The starting design was a 90-residue minibinder set against the small ribosomal subunit protein bS6 from Chloroflexota. All structures and effects described here came from computation, not from experiment.

Target sequence: MDLAERKRNYELVVALSPVATETEASEIVDNISEFITSSGGEVNAREEWGVKRLSYLVRNYQEGSYYKADVTMESSSVKELERTLNANQEVLVHLISKV

Starting binder: GKERIIMREFTIPNGEDEDDDLFVTVALDKESHLYFIRAGTENEPMYVLVTDAEDRKPDEDPYKKFKFIDSPGKIDLLIARLEKYIEENQ

Predicted starting complex, target first:
Amino acid sequence: MDLAERKRNYELVVALSPVATETEASEIVDNISEFITSSGGEVNAREEWGVKRLSYLVRNYQEGSYYKADVTMESSSVKELERTLNANQEVLVHLISKV
Amino acid sequence: GKERIIMREFTIPNGEDEDDDLFVTVALDKESHLYFIRAGTENEPMYVLVTDAEDRKPDEDPYKKFKFIDSPGKIDLLIARLEKYIEENQ
Repeated sequence: MDLAERKRNYELVVALSPVATETEASEIVDNISEFITSSGGEVNAREEWGVKRLSYLVRNYQEGSYYKADVTMESSSVKELERTLNANQEVLVHLISKV
Repeated sequence: GKERIIMREFTIPNGEDEDDDLFVTVALDKESHLYFIRAGTENEPMYVLVTDAEDRKPDEDPYKKFKFIDSPGKIDLLIARLEKYIEENQ
């Protein structure tokens, strides 16, 4: 059992499109959470950090809606999560770090 | 407190091997209001970016100096993460 799961704690921070409504943003965050749980992971906490400026244009925006999630997931799933985030036009930028 | 320099180190996966992990230090000098960001792997040279987080416009593309960071927006996320740490630990 322990050898079959290489789970680690990670922090995920995303900046979402600032033109997404609260409902759209919540759906985006929920979809990210579903990807994590469908991959055998867990979302332990979520935080909304609000709209913050970006120092550079990212997909033509100078602001983003910032969210943080504390997650537990397999190390092997991190690349697939990043690919999913990169494919989502509403996710301007993400950062995954080990805890 | 007495902390002039507030810093956090982040470990960012950069592949499936731990040998490829990026170690990123983000520091704020409270006197100068400058952020210092230093990134590298265990075996690669580190790069330093100095920025005033409030008004800085880089004279050159920071991507060239931070090839391990694949988007300039990640610098904003790193700074936001440090700012949140400061907020939580005042």

The binder's second helix lay across the target's sheet, with L77 among target V13, Y66, V93, H94 and L95, and D76 against the target's L54–Y56 loop. Binder T11, in the first strand, made a backbone hydrogen bond with target K98. Each candidate was built on, and compared with, the best design so far, called the baseline.

## Candidate 1: K74F, R81N

Binder K74 rested on target V93, while R81 touched target V13 and formed a salt bridge with E11. Predicted binding was greatly reduced, and no reliable placement emerged. An aromatic ring at 74 or a short amide at 81 may have fitted poorly.

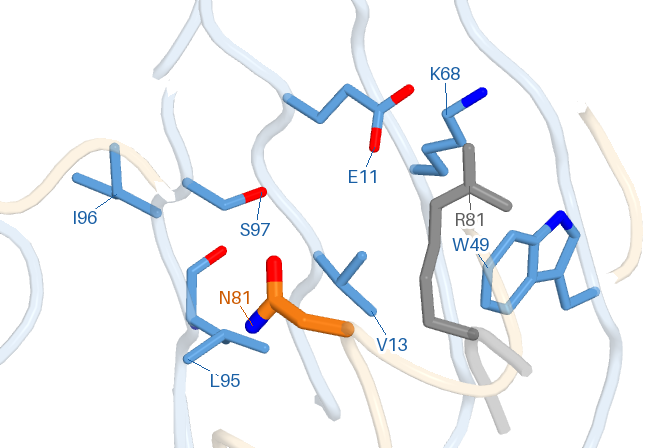
R81N near target E11 and V13, overlaid on the earlier pose, with the old side chain gray, the new one orange and target residues blue. Throughout, dashed lines are the polar contacts of just the one model drawn; some don't hold up in repeat predictions, and the text doesn't count them.

## Candidate 2: L77Y, K84V

Binder L77 occupied a largely nonpolar patch, and K84 leaned on target W49. The pair was predicted to be strongly deleterious. V84 still met W49, and Y77 hydrogen-bonded to target E11 but lost target Y66, V93 and H94. Binder A80 also left W49, suggesting that the larger ring disturbed the helix's fit.

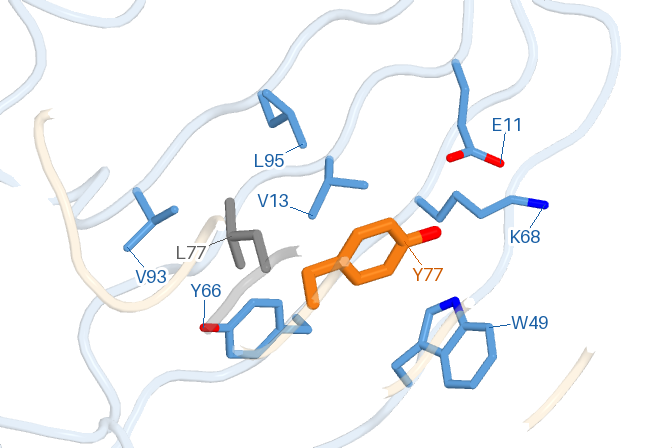
L77Y among target E11, V13, W49 and L95.

## Candidate 3: E18D, R56Q, K74R, D76E

Binder E18 paired with target R8, R56 grazed target Y56, K74 touched target V93, and D76 hydrogen-bonded to target S55. This candidate came out behind in the prediction. Yet D18 added a salt bridge to target K98, R74 made one to target E82, and E76 kept the S55 bonds. These contacts did not explain the loss.

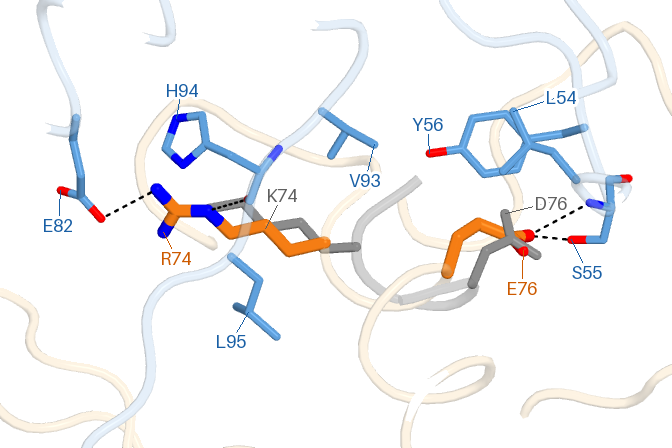
D76E and K74R near target S55, E82 and H94.

## Candidate 4: P72E, L77K

Binder P72 lay against target Y56, and L77 against the nonpolar patch. The result was a large predicted loss, with no dependable binding mode. Burying lysine's charge would probably be costly, though removing the proline may also have mattered.

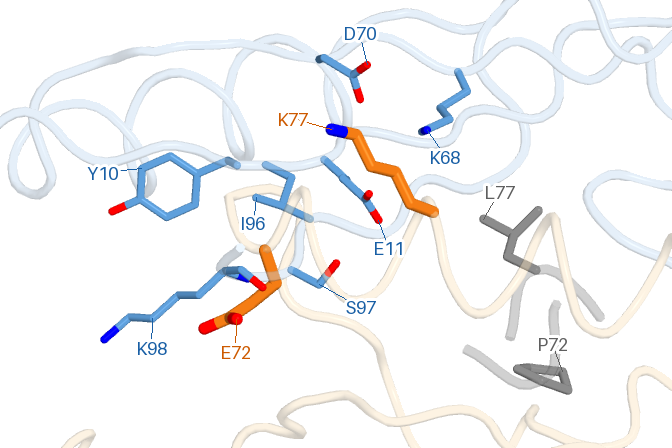
L77K and P72E, overlaid on the earlier pose, near target E11, K68 and K98.

## Candidate 5: I12F, P58I, I75V, L77Y

Binder I12 touched target L95, P58 touched target Y56, and L77 filled its patch; I75 had no consistent partner. The set was computed to be highly unfavorable, and its position on the target was uncertain. Tyrosine at 77 was a suspect shared with candidate 2.

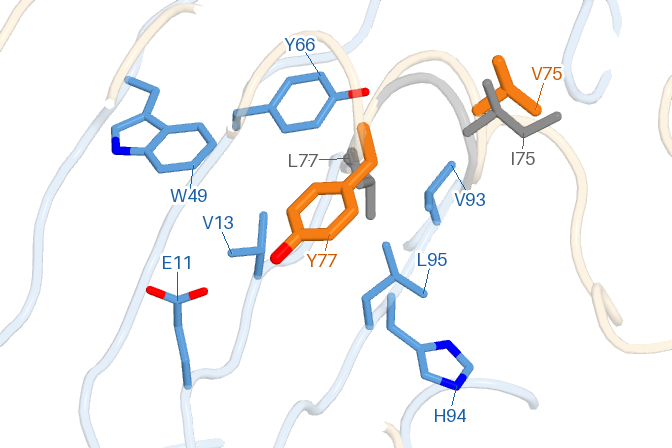
L77Y and I75V with target V13, Y66 and L95.

## Candidate 6: P62A, K74L, D76Y, L77Q

Binder P62 had no lasting target contact, whereas K74, D76 and L77 met target V93, S55 and the nonpolar patch, respectively. Predicted binding fell sharply, leaving no trustworthy arrangement. A polar amide may suit that patch poorly, but its effect could not be separated.

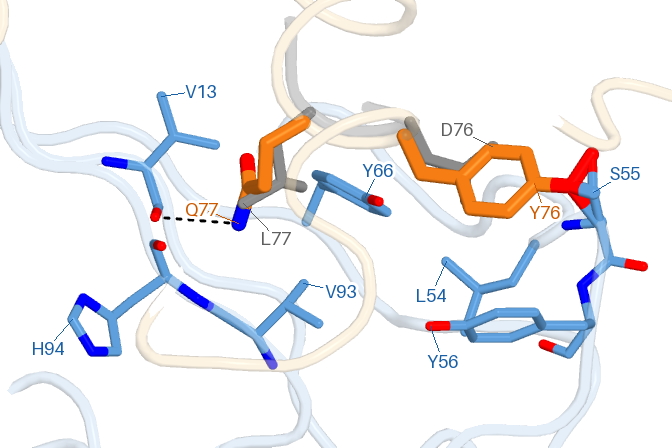
L77Q and D76Y near target V13, S55 and Y66.

## Candidate 7: E18K, D21Q, D76E

Binder E18 and D21 formed salt bridges with target R8 and K98, and D76 held target S55. The candidate came out far behind in the prediction and could not be placed reliably. Reversing one negative charge and removing another plausibly spoiled the match to those basic residues.

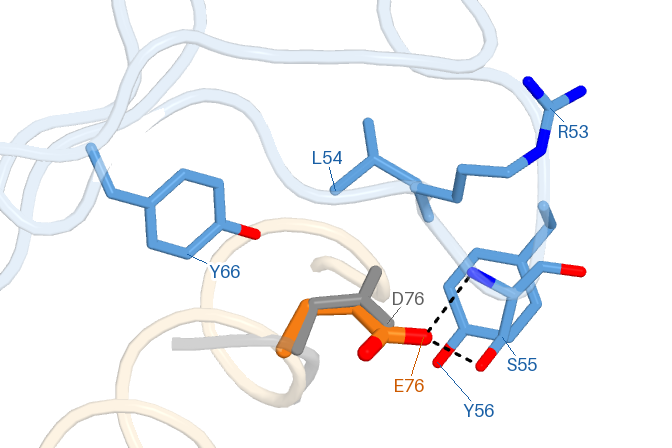
D76E beside target L54, S55 and Y56.

## Candidate 8: D76F, R81I

Here the binder gave up D76's hydrogen bonds to target S55 and R81's salt bridge to target E11. The pair was predicted to be roughly neutral, so the baseline stayed. In a shifted pose, F76 met target L54, Y61 and Q62, I81 met target V13, W49 and L95, and binder R8 paired with E11. New packing may have offset the lost bonds.

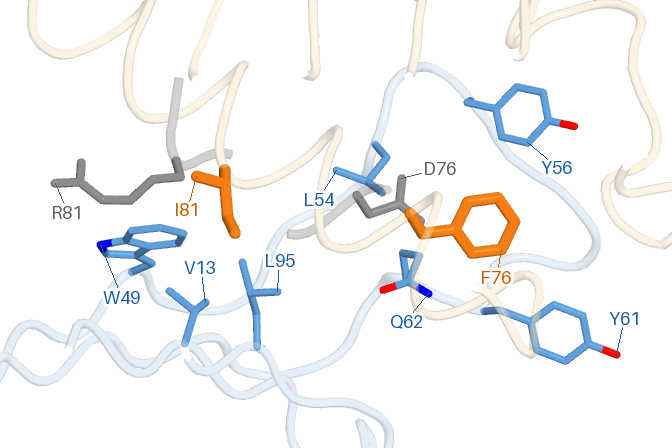
D76F and R81I with target V13, W49, L54 and Y61.

## Candidate 9: D76Y, A80R

Binder D76 bonded to target S55, and the small A80 nestled against target W49 and Y66. Predicted binding was greatly reduced. Y76 made no hydrogen bonds to S55, while R80 left both aromatic rings and approached target K52. Lost packing and repulsion between positive charges probably contributed.

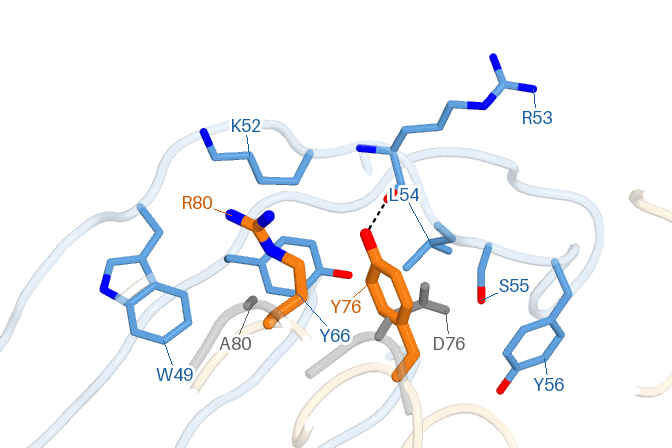
D76Y and A80R near target W49, K52 and S55.

## Candidate 10: S71I, P72W, K74Q, K84T

Binder S71 brushed target V93, and P72, K74 and K84 touched target Y56, V93 and W49, respectively. The combination was computed to be unfavorable. W72 and T84 kept their partners, I71 had none, and Q74 moved to target L95 and the H94 backbone. No clear cause stood out.

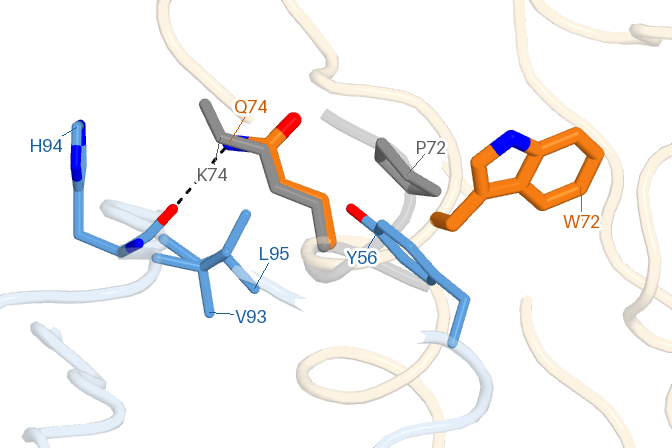
K74Q and P72W near target Y56, H94 and L95.

## Candidate 11: K30R, R81Q

Binder K30 made no regular target contact, and R81 met target E11 and V13. Predicted binding was improved, and this became the baseline. Q81 hydrogen-bonded to E11 and touched target V13 and W49, while binder R8 took over the E11 salt bridge. Binder F10 and Y63 also reached target S97 and Y56. With R30 still lacking a partner, glutamine's fit between polar and nonpolar neighbors was the likelier, though unproven, cause.

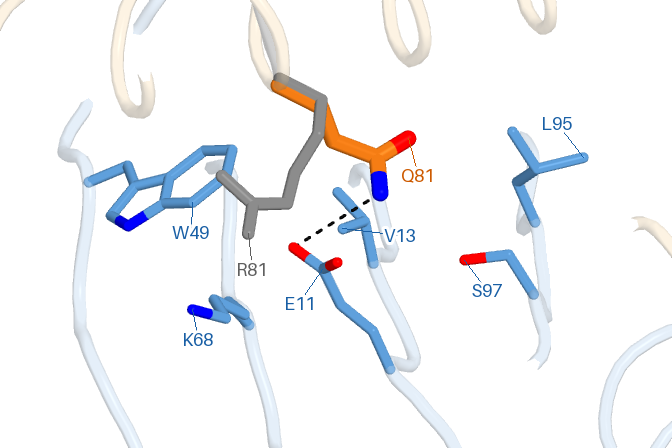
R81Q with target E11, V13 and W49.

## Candidate 12: R8Y, A53N

Binder R8 now paired with target E11, while A53 had no stable target contact. The substitutions brought a predicted loss. Y8 only skimmed E11, and binder Y63 left target Y56. Losing the charge pair was the simplest explanation.

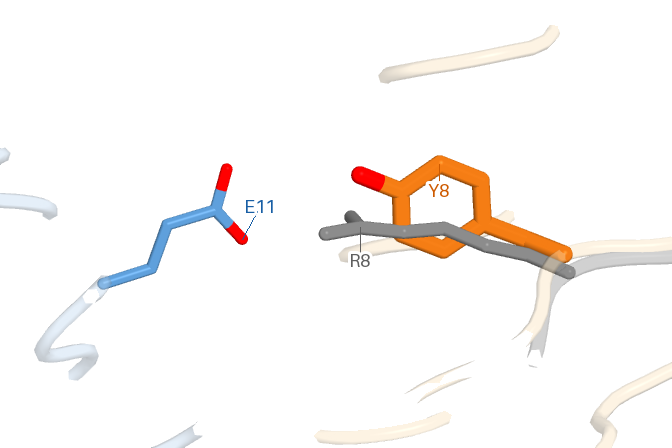
R8Y beside target E11.

## Candidate 13: G1S, T51V, P62Q

None of these binder positions touched the target consistently. The candidate came out ahead in the prediction and replaced the baseline. The new side chains made no lasting contacts either, but binder R56 gained a backbone hydrogen bond to target S55 as binder Y63 left target Y56. Any benefit was presumably indirect.

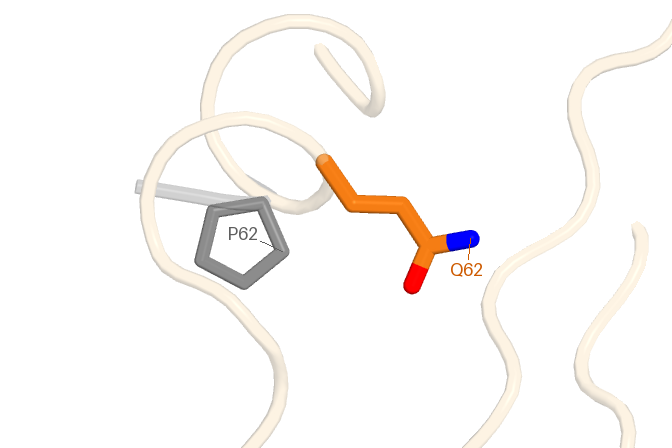
P62Q, with no target residue close enough to draw.

## Candidate 14: E18W, A53D, A80E

Binder E18 by now only brushed target R8 and K98, A53 had no partner, and A80 lay against target W49 and Y66. The set was predicted to be deleterious. E80 kept both rings and formed a salt bridge with target K52, but binder K84 also ended up near that lysine. This repulsion, or W18 losing touch with the target, may have outweighed the bridge.

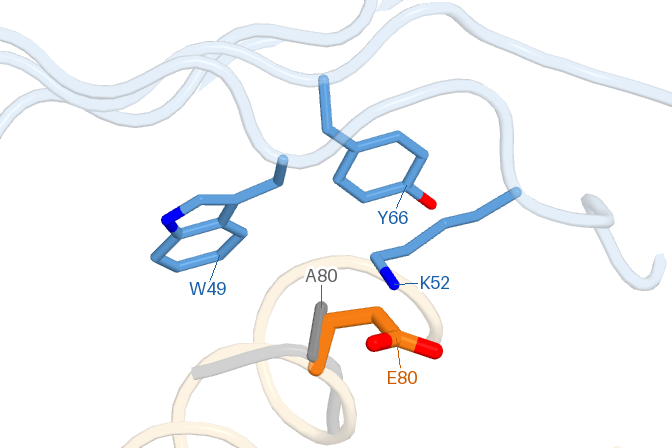
A80E with target W49, K52 and Y66.

## Candidate 15: E16F, L77R, A80S

Binder E16 grazed target K79, while L77 and A80 contacted the target's sheet. A large predicted loss followed, with no credible docked position. As with lysine, a charge at 77 probably suited the nonpolar patch badly.

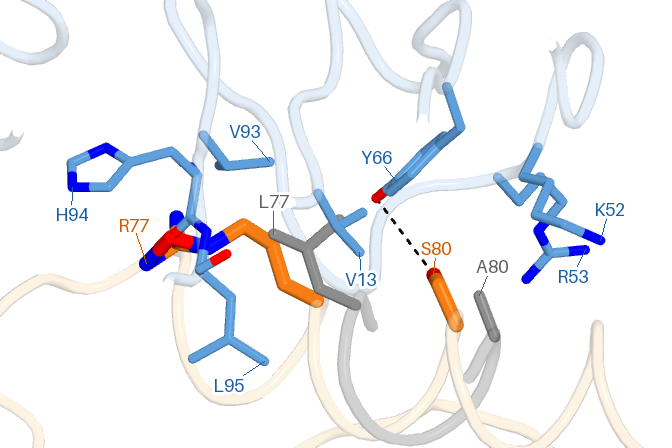
L77R and A80S near target V13, Y66 and L95.

## Candidate 16: E16D, G40S, Y47Q, D55T

Binder E16 and D55 lightly touched target K79 and R53, respectively; G40 and Y47 had no regular partners. The set was computed to be favorable and was kept. D16 formed a salt bridge with K79, while T55 only brushed target R53 and S55. The shorter acid may have placed its charge better, although no candidate tested it alone.

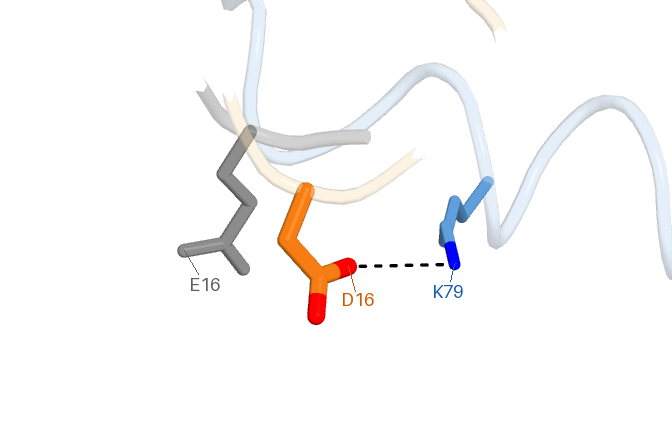
E16D beside target K79.

## The resulting design

Candidate 16 was the best overall, carrying the substitutions of candidates 11 and 13 along with its own. Its predicted binding was greatly improved over the start, and its interface was modelled with confidence.

Final binder: SKERIIMREFTIPNGDDEDDDLFVTVALDRESHLYFIRASTENEPMQVLVVDAETRKPDEDQYKKFKFIDSPGKIDLLIAQLEKYIEENQ

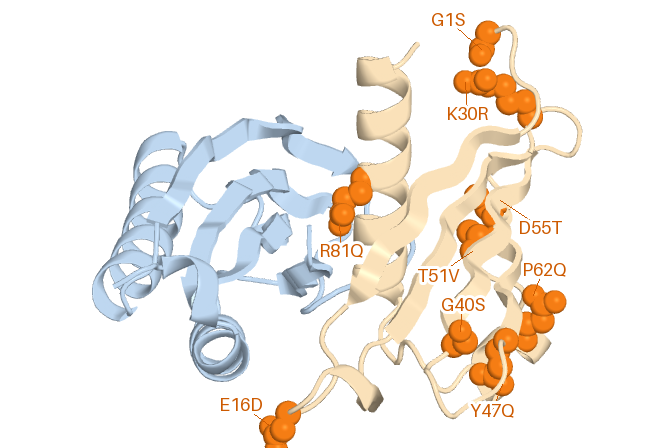
The final complex, with the target pale blue, the binder pale orange and side chains differing from the start as orange spheres.

The predictions favored a nonpolar core, with binder L77 on target V13, Y66, V93 and L95, flanked by I12 and L78 on L95 and a small A80 against target W49 and Y66. Neutral glutamine at 81 suited the edge beside V13 and W49, although its E11 hydrogen bond was absent from the final model. Binder D76 held target S55, though phenylalanine was tolerated alongside R81I, and binder P58 and P72 met target Y56.

Around the core, the predictions favored complementary charges: binder R8 with target E11, D16 with target K79, and D21 with target K98, beside binder T11's backbone bond. They argued against aromatic, polar or charged replacements at 77, positive charge near target K52, and stripping the acids from binder positions 18 and 21. Since substitutions always came in groups, these preferences remained inferences.